Biochemist: The target is an ArsR-family transcriptional regulator from Aminobacter, possibly one domain of it, and the binder is a nanobody. Residues are numbered straight along each chain, not by an antibody scheme.
Target sequence: MSEIHDAMFRALSDPTRRGLFERLCREGDTTVVGLLSGAGVSQPVVSRHLKVLKSAGLVRDRHEGRYTYYSAERAALRTLVDWTSEMSGFWNDRFDDLDNLLRRMDQ
Starting nanobody: EVQLVESGGGLVQAGGSLRLSCAASGSTFSGLFMRWYRQAPGKQRELVASILLTIITGYVDSVKGRFTISRDNAENTLYLQMNSLKPEDTAVYYCWDMDAANPGGGYWGQGTQVTVSS

Predicted complex (target, then binder):
Amino acid sequence: MSEIHDAMFRALSDPTRRGLFERLCREGDTTVVGLLSGAGVSQPVVSRHLKVLKSAGLVRDRHEGRYTYYSAERAALRTLVDWTSEMSGFWNDRFDDLDNLLRRMDQ
Amino acid sequence: EVQLVESGGGLVQAGGSLRLSCAASGSTFSGLFMRWYRQAPGKQRELVASILLTIITGYVDSVKGRFTISRDNAENTLYLQMNSLKPEDTAVYYCWDMDAANPGGGYWGQGTQVTVSS
């Protein structure tokens, strides 16, 4: 297993961090403050989780004015899908909603 | 060190619905990639549905539009909502969870029987 895939799985093993990533996949570009709604943890904790996700290549940040926006990396999600399909023998075409999700994610 | 326990099976009339649950426990459970399989008498176990995280799902053609796989991040429980059941859906249904430490492997539940009468 590559170091990149290990880092991605480790980053997603925490339920809060996993939920933040999934939310970015569904909702697109969001500020740290925007992510606090429904997160169940403080802003410093959300920020720390986002940094871990960024280090694993799962999210990226963008600065506009005084705000930092986060978005999920499309390439990371596709990498996760391809890797799990390869390792498990499951063909990736069996993920019926992947294309719809990728279209909703900001490029 | 991961245990999976399926429930919710039973006898149902064709056209009916059932909701299967797979309760997961164990210190290494992650729930990143999970599946439902089924095995009819005298047949090989076959894939029914897959879920990656809680957001990416896939289904075998014979169940698309009728079955829905889901789970919440806060719950260690995988679900399969089965609607418009047909006699050919009769099988033992198994939950599967990818071993996050060794993603080439995985854990199996013991199964729950679903019987659809015509």
What kind of surface does the nanobody face?

Structural biologist: ArsR proteins are typically small, helical, DNA-binding repressors. The site here is mostly helical and greasy, with Phe9, Leu12, Phe21, Leu77, Leu80, Val81, Trp83, Leu98 and Leu101, plus a loop carrying Phe90, Asp93, Arg94, Phe95, Asp96 and Asp97. Charged Arg18, Glu22 and Arg26 sit along one side. Everything we discuss, interfaces and changes in binding alike, is computed by a model, and nothing has been measured.

Biochemist: And how does the starting nanobody meet it?

Structural biologist: Mostly through CDR2. Its Leu52, Leu53, Ile55 and Ile56 cover the greasy helices, while Thr54 hydrogen-bonds to the target's Glu22 and Arg26. In CDR1, Leu32 and Phe33 rest on the helices and Arg35 hydrogen-bonds to Ser88. CDR3 adds Met98 and Pro103.

Biochemist: The first trial puts alanine in place of Ser30, tryptophan in place of Leu52 and tyrosine in place of Leu53. Will these mutations let the binder engage the target more strongly, by prediction?

Structural biologist: No, far less strongly, by prediction. Leu52 sits on the target's Leu80 and Val81, and Leu53 on Arg18, Phe21 and Glu22; Ser30 only grazes Arg18. The model finds no reliable placement for the variant. Perhaps the two much bulkier side chains don't fit where leucines did. The starting design remains the incumbent.

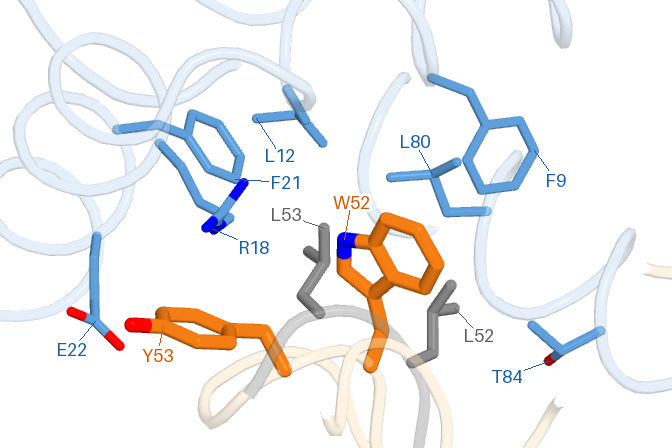
Tryptophan in place of Leu52 and tyrosine in place of Leu53, new side chains orange and old ones gray, with the target's Phe9, Leu12, Arg18, Phe21, Glu22, Leu80 and Thr84 in blue. Throughout, dashed lines are the polar contacts of just the one model drawn; the description keeps to bonds found in a majority of the models.

Biochemist: Next, leucine in place of Ile56 in CDR2 and alanine in place of Gly106 in CDR3. Do they raise, lower or preserve predicted binding?

Structural biologist: They raise it, by prediction. Leu56 keeps the isoleucine's contacts with the target's Leu77, Phe95, Leu98 and Leu101 and adds Asp97. Residue 106 has no steady target contact before or after. Around them, Met98 moves from Phe9 to Met87, Pro103 from Trp83 to Met87, and Ala100 gains Trp83. Leucine's different branching may suit this greasy pocket, though the trial doesn't separate the two mutations. Both carry forward in the new incumbent.

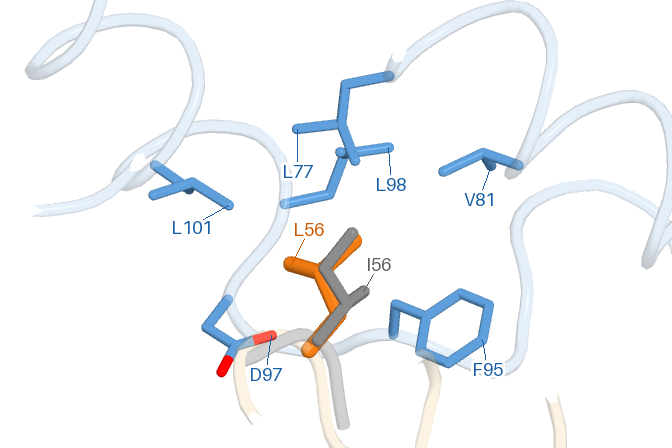
Leucine in place of Ile56, with the target's Leu77, Val81, Phe95, Asp97, Leu98 and Leu101.

Biochemist: Now glutamine in place of Leu52 and leucine in place of Ile55. Were this variant built, would it be expected to beat the incumbent?

Structural biologist: Probably not; it is predicted to fall far short. In the incumbent, Leu52 touches the target's Leu80, Val81, Thr84 and Phe95, and Ile55 touches Glu22, Cys25, Arg26 and Leu101. With both changed, no dependable interface is predicted. A likely contributor is glutamine's polar amide, poorly matched to a mostly nonpolar patch. The incumbent stays.

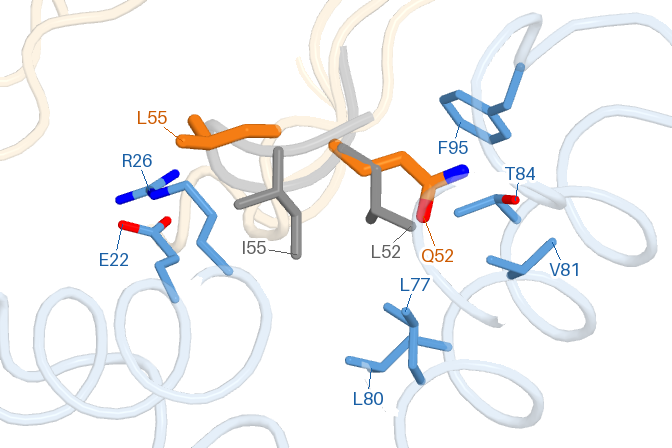
Glutamine in place of Leu52 and leucine in place of Ile55, laid onto the earlier design's pose, with the target's Glu22, Arg26, Leu77, Leu80, Val81, Thr84 and Phe95.

Biochemist: Aspartate in place of Phe33, glutamine in place of Arg35 and tyrosine in place of Ser50. Is this a weaker or stronger predicted partner?

Structural biologist: Much weaker, it appears from the model. Phe33 rests on the target's Thr84 and Phe95, Arg35 hydrogen-bonds to Ser88, and Ser50 lies at the edge of Phe95. The variant has no trustworthy predicted placement. Swapping an aromatic ring for a negative charge beside Phe95 is a plausible part of the problem, but the three changes can't be told apart. The incumbent is unchanged.

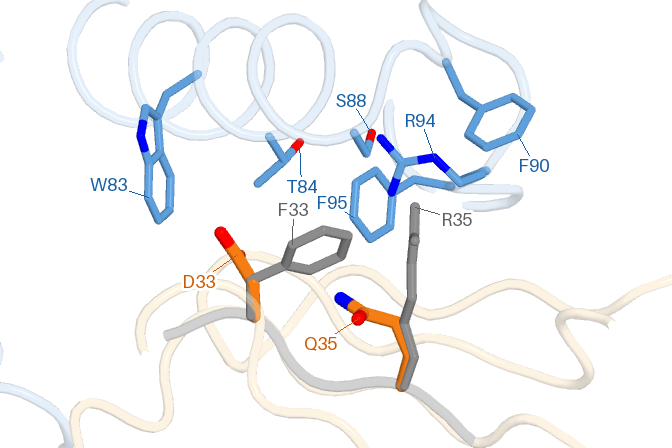
Aspartate in place of Phe33 and glutamine in place of Arg35, laid onto the earlier design's pose, with the target's Trp83, Thr84, Ser88, Phe90, Arg94 and Phe95.

Biochemist: Leucine in place of Phe33, glycine in place of Met34 and leucine in place of Ala100. Will these let the binder engage the target more strongly in the model?

Structural biologist: Yes, more strongly, by prediction. Leu33 keeps the phenylalanine's contacts with the target's Thr84 and Phe95. Residue 34 has no steady contact either way. Leu100 leaves Trp83 and reaches Phe9, Leu12 and Arg18, where a larger greasy side chain has more to cover than alanine did. Arg35 also gains Phe90, and Trp96 gains Ser88, while Ser30 loses a backbone hydrogen bond to Arg18. Credit belongs to the set. All three mutations join the incumbent.

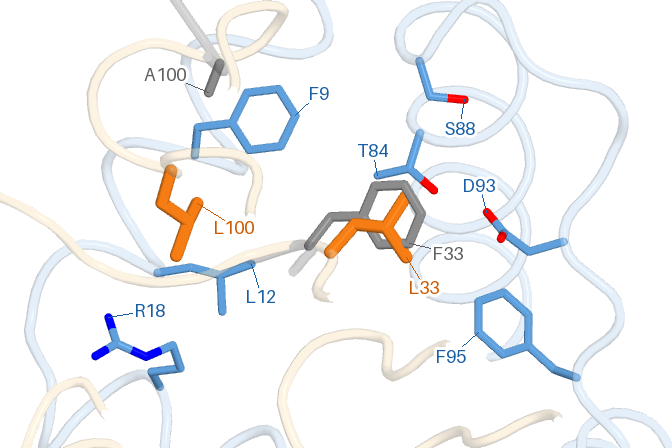
Leucine in place of Phe33 and leucine in place of Ala100, with the target's Phe9, Leu12, Arg18, Thr84, Ser88, Asp93 and Phe95.

Biochemist: Isoleucine in place of Leu33 and aspartate in place of Ser50. Do these raise, lower or preserve predicted binding?

Structural biologist: They lower it, by a large predicted margin. Ser50 hydrogen-bonds to the target's Asp93. Asp50 gives that up for a salt bridge with Arg94, a hydrogen bond to Ser88 and contact with Phe90. Ile33 trades Phe95 for Trp83, Arg35 loses Ser88 and Phe90, and the whole pose shifts. A negative charge at 50 would probably be repelled by Asp93, which may outweigh the new salt bridge. The incumbent stands.

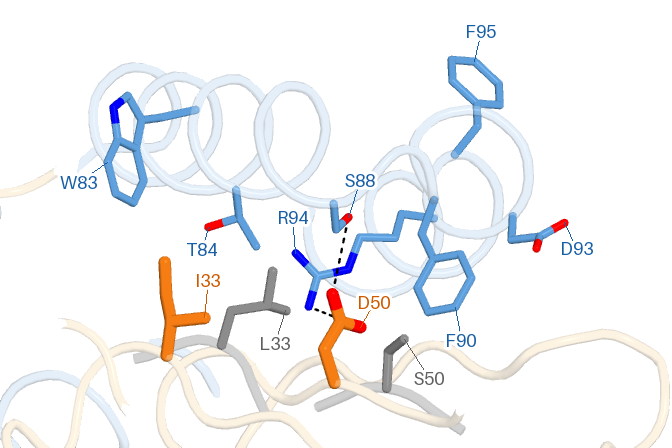
Isoleucine in place of Leu33 and aspartate in place of Ser50, with the target's Trp83, Thr84, Ser88, Phe90, Asp93, Arg94 and Phe95.

Biochemist: Lysine in place of Leu33 and glutamine in place of Arg35. Would the variant be expected to beat the incumbent?

Structural biologist: Probably not; the two are predicted to be about even. Lys33 keeps the target's Thr84 but exchanges Phe95 for Trp91. Arg35 had a salt bridge with Asp93, a hydrogen bond to Ser88 and contact with Phe90; Gln35 merely brushes Trp91. Met98 moves from Ser88 to Trp83 and Thr84. On contacts alone I would expect a loss, so they don't explain the tie. With no predicted gain, neither mutation is kept.

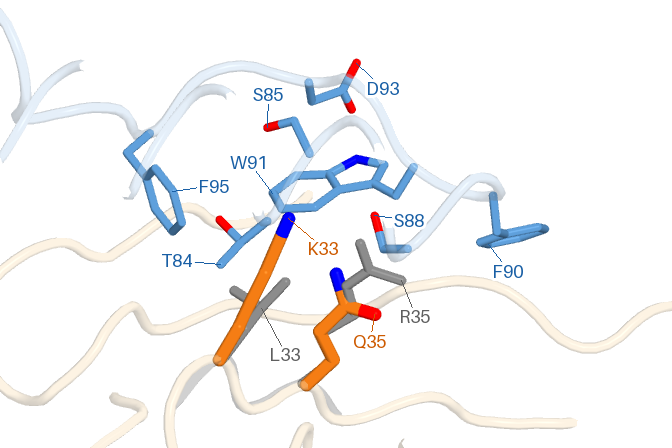
Lysine in place of Leu33 and glutamine in place of Arg35, with the target's Thr84, Ser85, Ser88, Phe90, Trp91, Asp93 and Phe95.

Biochemist: Methionine in place of Leu32, threonine in place of Leu33 and leucine in place of Trp96. Weaker or stronger, by prediction?

Structural biologist: Weaker, by prediction. Met32 keeps the target's Phe9 and gains Leu80 and Trp83, but drops Thr84. Thr33 holds Thr84 and loses Phe95, and Leu96 loses the tryptophan's contact with Ser88. Arg35 also lets go of Ser88 and Phe90. Threonine, smaller and more polar than leucine, probably covers Phe95 less well. The incumbent remains.

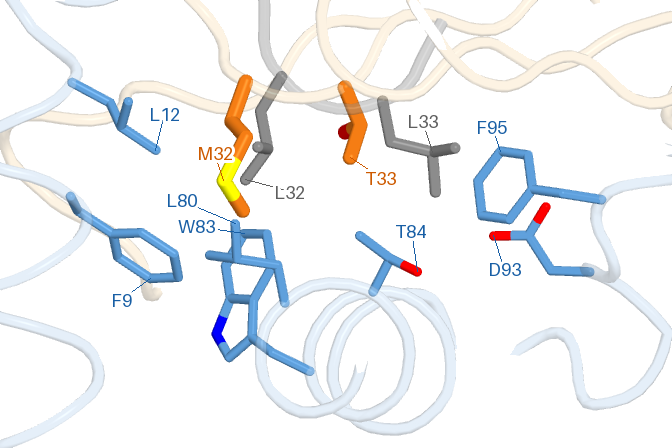
Methionine in place of Leu32 and threonine in place of Leu33, with the target's Phe9, Leu12, Leu80, Trp83, Thr84, Asp93 and Phe95.

Biochemist: Aspartate in place of Thr28 and arginine in place of Gly31, both in CDR1. Will they let the binder engage the target more strongly, by prediction?

Structural biologist: No, less strongly, according to the model. Neither original residue has a steady target contact. Asp28 makes none, and Arg31 only skims the target's Arg18, a like charge that may be unhelpful. Nearby, Leu32 and Leu52 both lose Thr84, and Met98 swaps Ser88 for Trp83. Neither mutation is carried forward.

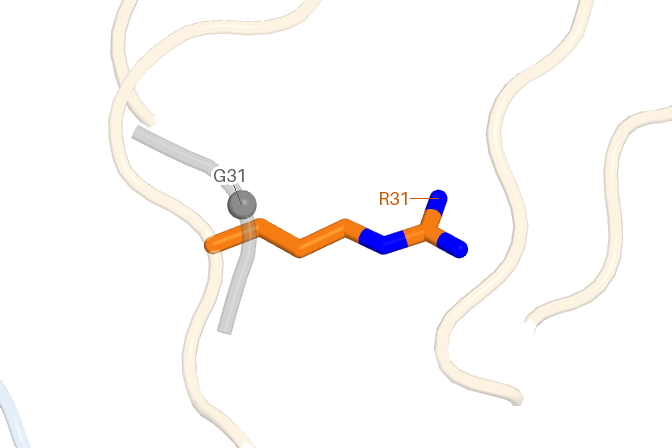
Arginine in place of Gly31, with no target residue close enough to be drawn.

Biochemist: Glutamine in place of Ile51 and tyrosine in place of Leu53. Do they raise, lower or preserve predicted binding?

Structural biologist: They lower it, and the predicted drop is large. Residue 51 is marginal, just reaching the target's Phe95 before and after. Tyr53 keeps Glu22 and picks up Leu12 and Arg18, but loses Phe21. Leu100 abandons Phe9 and Leu12 for Trp83, and Leu52 loses Leu80. The bulkier tyrosine may be crowding its neighbors off their places. The incumbent holds.

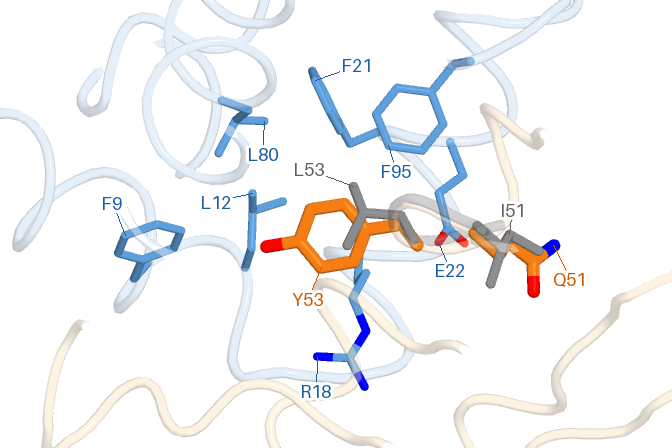
Tyrosine in place of Leu53 and glutamine in place of Ile51, with the target's Phe9, Leu12, Arg18, Phe21, Glu22, Leu80 and Phe95.

Biochemist: Proline in place of Arg35, isoleucine in place of Leu52 and valine in place of Leu56. Would this variant be expected to beat the incumbent?

Structural biologist: Probably not; it is predicted to fall far short. Pro35 loses everything the arginine held: Ser88, Phe90 and the salt bridge with the target's Asp93. Ile52 gives up Leu80 and Thr84 for Phe90, and Val56 keeps only Phe95 and Leu98, losing Leu77, Asp97 and Leu101. Proline has no charge to pair with Asp93, and valine is shorter than leucine, so both could contribute. The incumbent is unchanged.

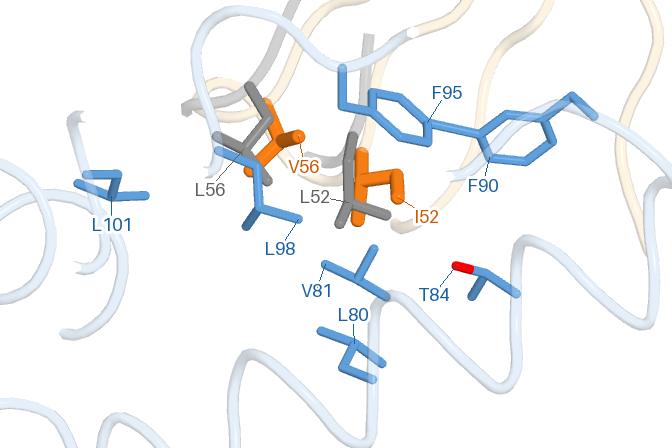
Isoleucine in place of Leu52 and valine in place of Leu56, with the target's Leu80, Val81, Thr84, Phe90, Phe95, Leu98 and Leu101.

Biochemist: Valine in place of Leu33, lysine in place of Ser50 and methionine in place of Pro103. Is this a weaker or stronger predicted partner?

Structural biologist: Weaker, the model suggests. Val33 keeps the target's Thr84 but loses Phe95, as a shorter side chain might. Lys50 loses the hydrogen bond to Asp93 and lies against Trp91 and Phe95 instead, without pairing with that aspartate. Met103 keeps Trp83 and trades Phe9 for Met1. Arg35 also loses Phe90. None of the three is adopted.

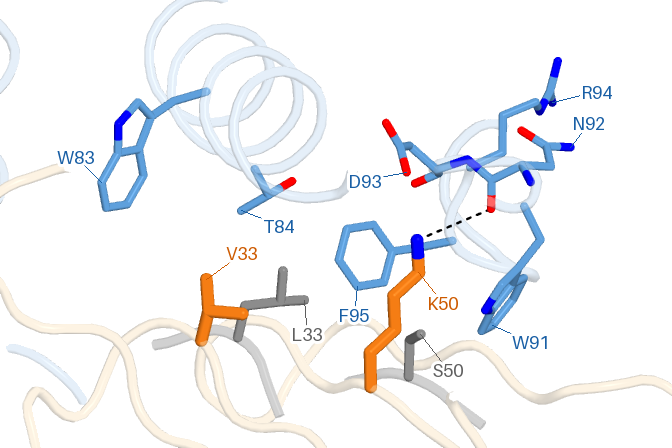
Lysine in place of Ser50 and valine in place of Leu33, with the target's Trp83, Thr84, Trp91, Asn92, Asp93, Arg94 and Phe95.

Biochemist: Glycine in place of Thr54 and valine in place of Leu100. Will they let the binder engage the target more strongly in the model?

Structural biologist: No, less strongly, by prediction. Gly54 still makes backbone hydrogen bonds to the target's Glu22 and Arg26, but the threonine side chain's contributions are gone. Val100 loses Phe9, Leu12 and Arg18, leaving a faint touch on Met1. Less side chain at both positions is the simplest reading, with the shares unknown. The incumbent stays.

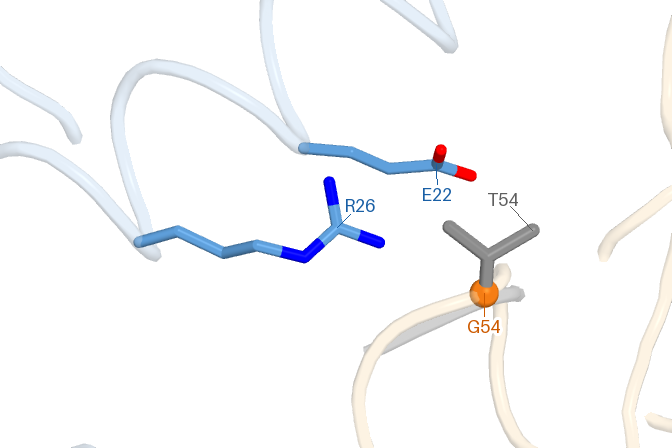
Glycine in place of Thr54, with the target's Glu22 and Arg26.

Biochemist: Asparagine in place of Arg35, aspartate in place of Thr54 and phenylalanine in place of Pro103. Do they raise, lower or preserve predicted binding?

Structural biologist: They lower it, by prediction. Asn35 keeps the hydrogen bond to the target's Ser88 but loses Phe90 and the salt bridge with Asp93. Asp54 keeps a backbone hydrogen bond to Glu22, yet sets a negative charge beside that same glutamate, a probable cost. Phe103 keeps Phe9 and trades Trp83 for Met1 and Arg10. The incumbent survives.

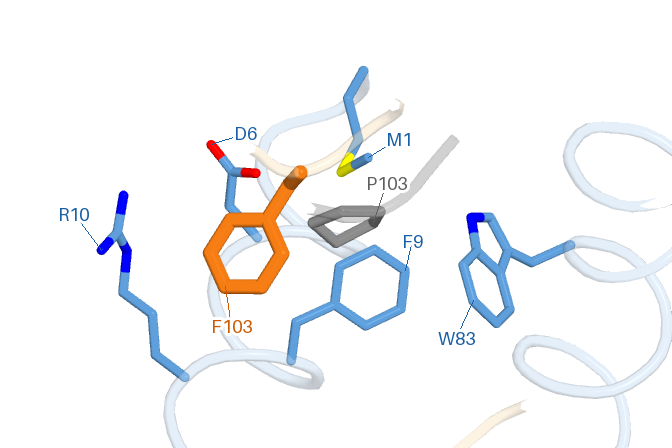
Phenylalanine in place of Pro103, with the target's Met1, Asp6, Phe9, Arg10 and Trp83.

Biochemist: Lysine in place of Arg35 and phenylalanine in place of Leu56. Would the variant be expected to beat the incumbent?

Structural biologist: Probably not; a large shortfall is predicted. Lys35 keeps the salt bridge with the target's Asp93 but loses Ser88 and Phe90. Phe56 retains every leucine contact and adds Cys25. Even so, the backbone hydrogen bonds from Thr57 to Asp97 and from Tyr59 to Asp96 disappear. The larger ring may push this stretch of CDR2 away from the loop. Neither mutation is kept.

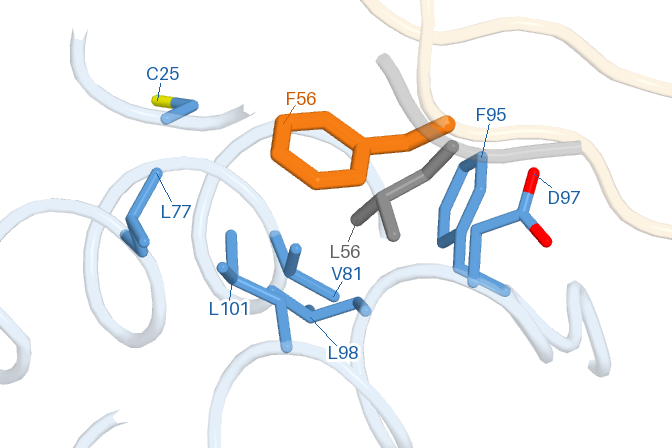
Phenylalanine in place of Leu56, with the target's Cys25, Leu77, Val81, Phe95, Asp97, Leu98 and Leu101.

Biochemist: Methionine in place of Leu56 and leucine in place of Pro103. Weaker or stronger, by prediction?

Structural biologist: Weaker, by prediction. Met56 swaps the target's Leu77 for Val81 and otherwise keeps its contacts. Leu103 touches Phe9 and Trp83 just as proline did. Elsewhere, Leu33 loses Phe95 and Trp96 loses Ser88. These modest shifts don't clearly explain the drop. The incumbent stays in place.

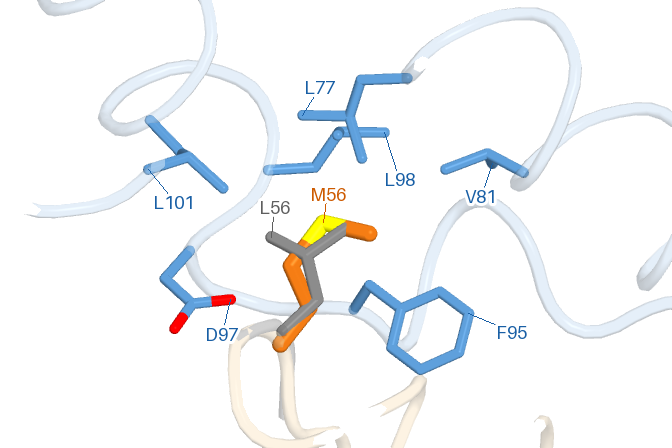
Methionine in place of Leu56, with the target's Leu77, Val81, Phe95, Asp97, Leu98 and Leu101.

Biochemist: Aspartate in place of Ser50, methionine in place of Leu52 and valine in place of Leu53. Will these let the binder engage the target more strongly, by prediction?

Structural biologist: No, far less strongly, by prediction. The incumbent's Ser50 bonds to the target's Asp93, Leu52 covers Leu80, Val81, Thr84 and Phe95, and Leu53 covers Phe21 and Glu22. The model can't settle the variant into a believable interface. Aspartate facing Asp93 is again a likely liability, though the two leucine replacements may matter as much. The incumbent remains.

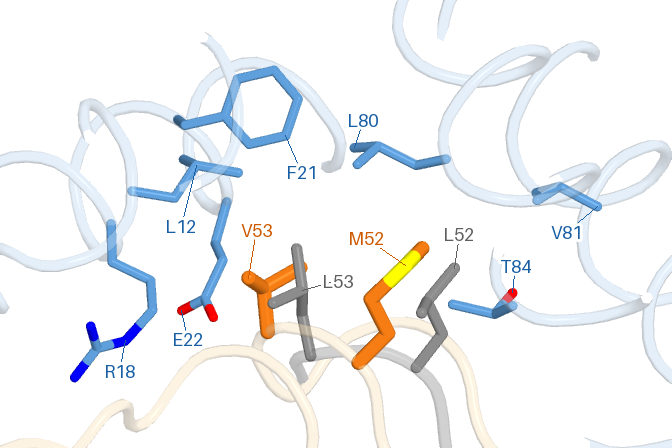
Methionine in place of Leu52 and valine in place of Leu53, with the target's Leu12, Arg18, Phe21, Glu22, Leu80, Val81 and Thr84.

Biochemist: Glutamate in place of Leu53 and tyrosine in place of Ile55. Do they raise, lower or preserve predicted binding?

Structural biologist: They lower it, by a wide predicted margin. Leu53 lies on the target's Phe21 and Glu22, and Ile55 on Glu22 and Cys25. No credible interface is predicted once both change. A glutamate at 53 would probably be repelled by Glu22, and it gives Phe21 nothing greasy. The incumbent is kept.

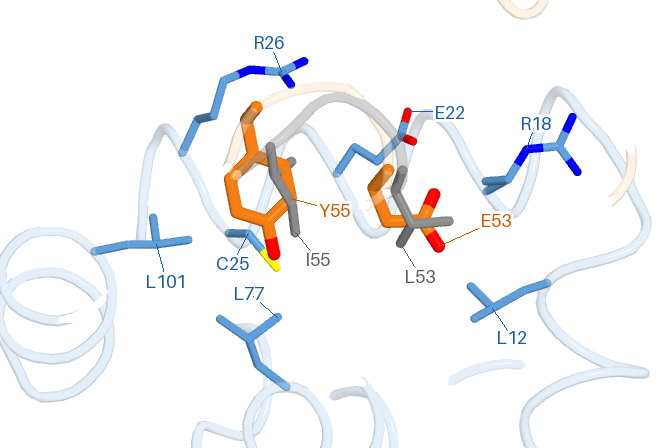
Tyrosine in place of Ile55 and glutamate in place of Leu53, laid onto the earlier design's pose, with the target's Leu12, Arg18, Glu22, Cys25, Arg26, Leu77 and Leu101.

Biochemist: So which design is the overall best?

Structural biologist: The one from the trial that brought in Leu33, Gly34 and Leu100, on top of the earlier Leu56 and Ala106. It is predicted to bind far better than the starting nanobody, with moderate confidence in its interface.
Final nanobody: EVQLVESGGGLVQAGGSLRLSCAASGSTFSGLLGRWYRQAPGKQRELVASILLTILTGYVDSVKGRFTISRDNAENTLYLQMNSLKPEDTAVYYCWDMDLANPGGAYWGQGTQVTVSS

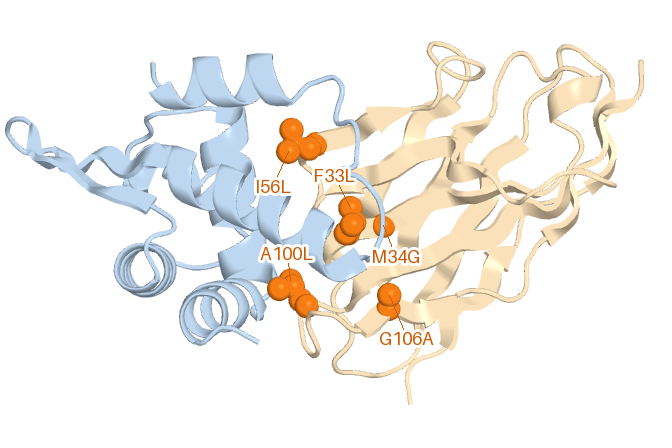
The whole final complex, target pale blue and binder pale orange, with the side chains that differ from the start shown as orange spheres.

Biochemist: What does this target want from a binder?

Structural biologist: The predictions favor a greasy CDR2 with leucine at 52, 53 and 56 and isoleucine at 55, set against the target's helices and Phe95. Every replacement tried at 52, 53 and 55 came in a variant predicted to be far worse, whether larger, polar, charged or merely reshaped. At 56, leucine came with a gain over isoleucine, while valine, phenylalanine and methionine all came with losses.

Biochemist: And around that core?

Structural biologist: Leucine at 100 looks favorable for reaching Phe9 and Leu12; alanine and valine reach less. Leucine at 33 does well against Thr84 and Phe95, though lysine there, paired with glutamine at 35, came out about even. That same pair leaves arginine at 35 favored but not proven essential, despite its contacts with Ser88, Phe90 and Asp93. The predictions also favor small, polar side chains at two spots: serine at 50, near Asp93, and threonine at 54, near Glu22 and Arg26. Proline at 103 was never bettered.

Biochemist: What should a designer avoid?

Structural biologist: Chiefly, negative charge facing Asp93 or Glu22, and bulk or polarity forced into the leucine patch of CDR2. Hold these lessons loosely, because every trial changed at least two residues together, so no single mutation's effect is isolated.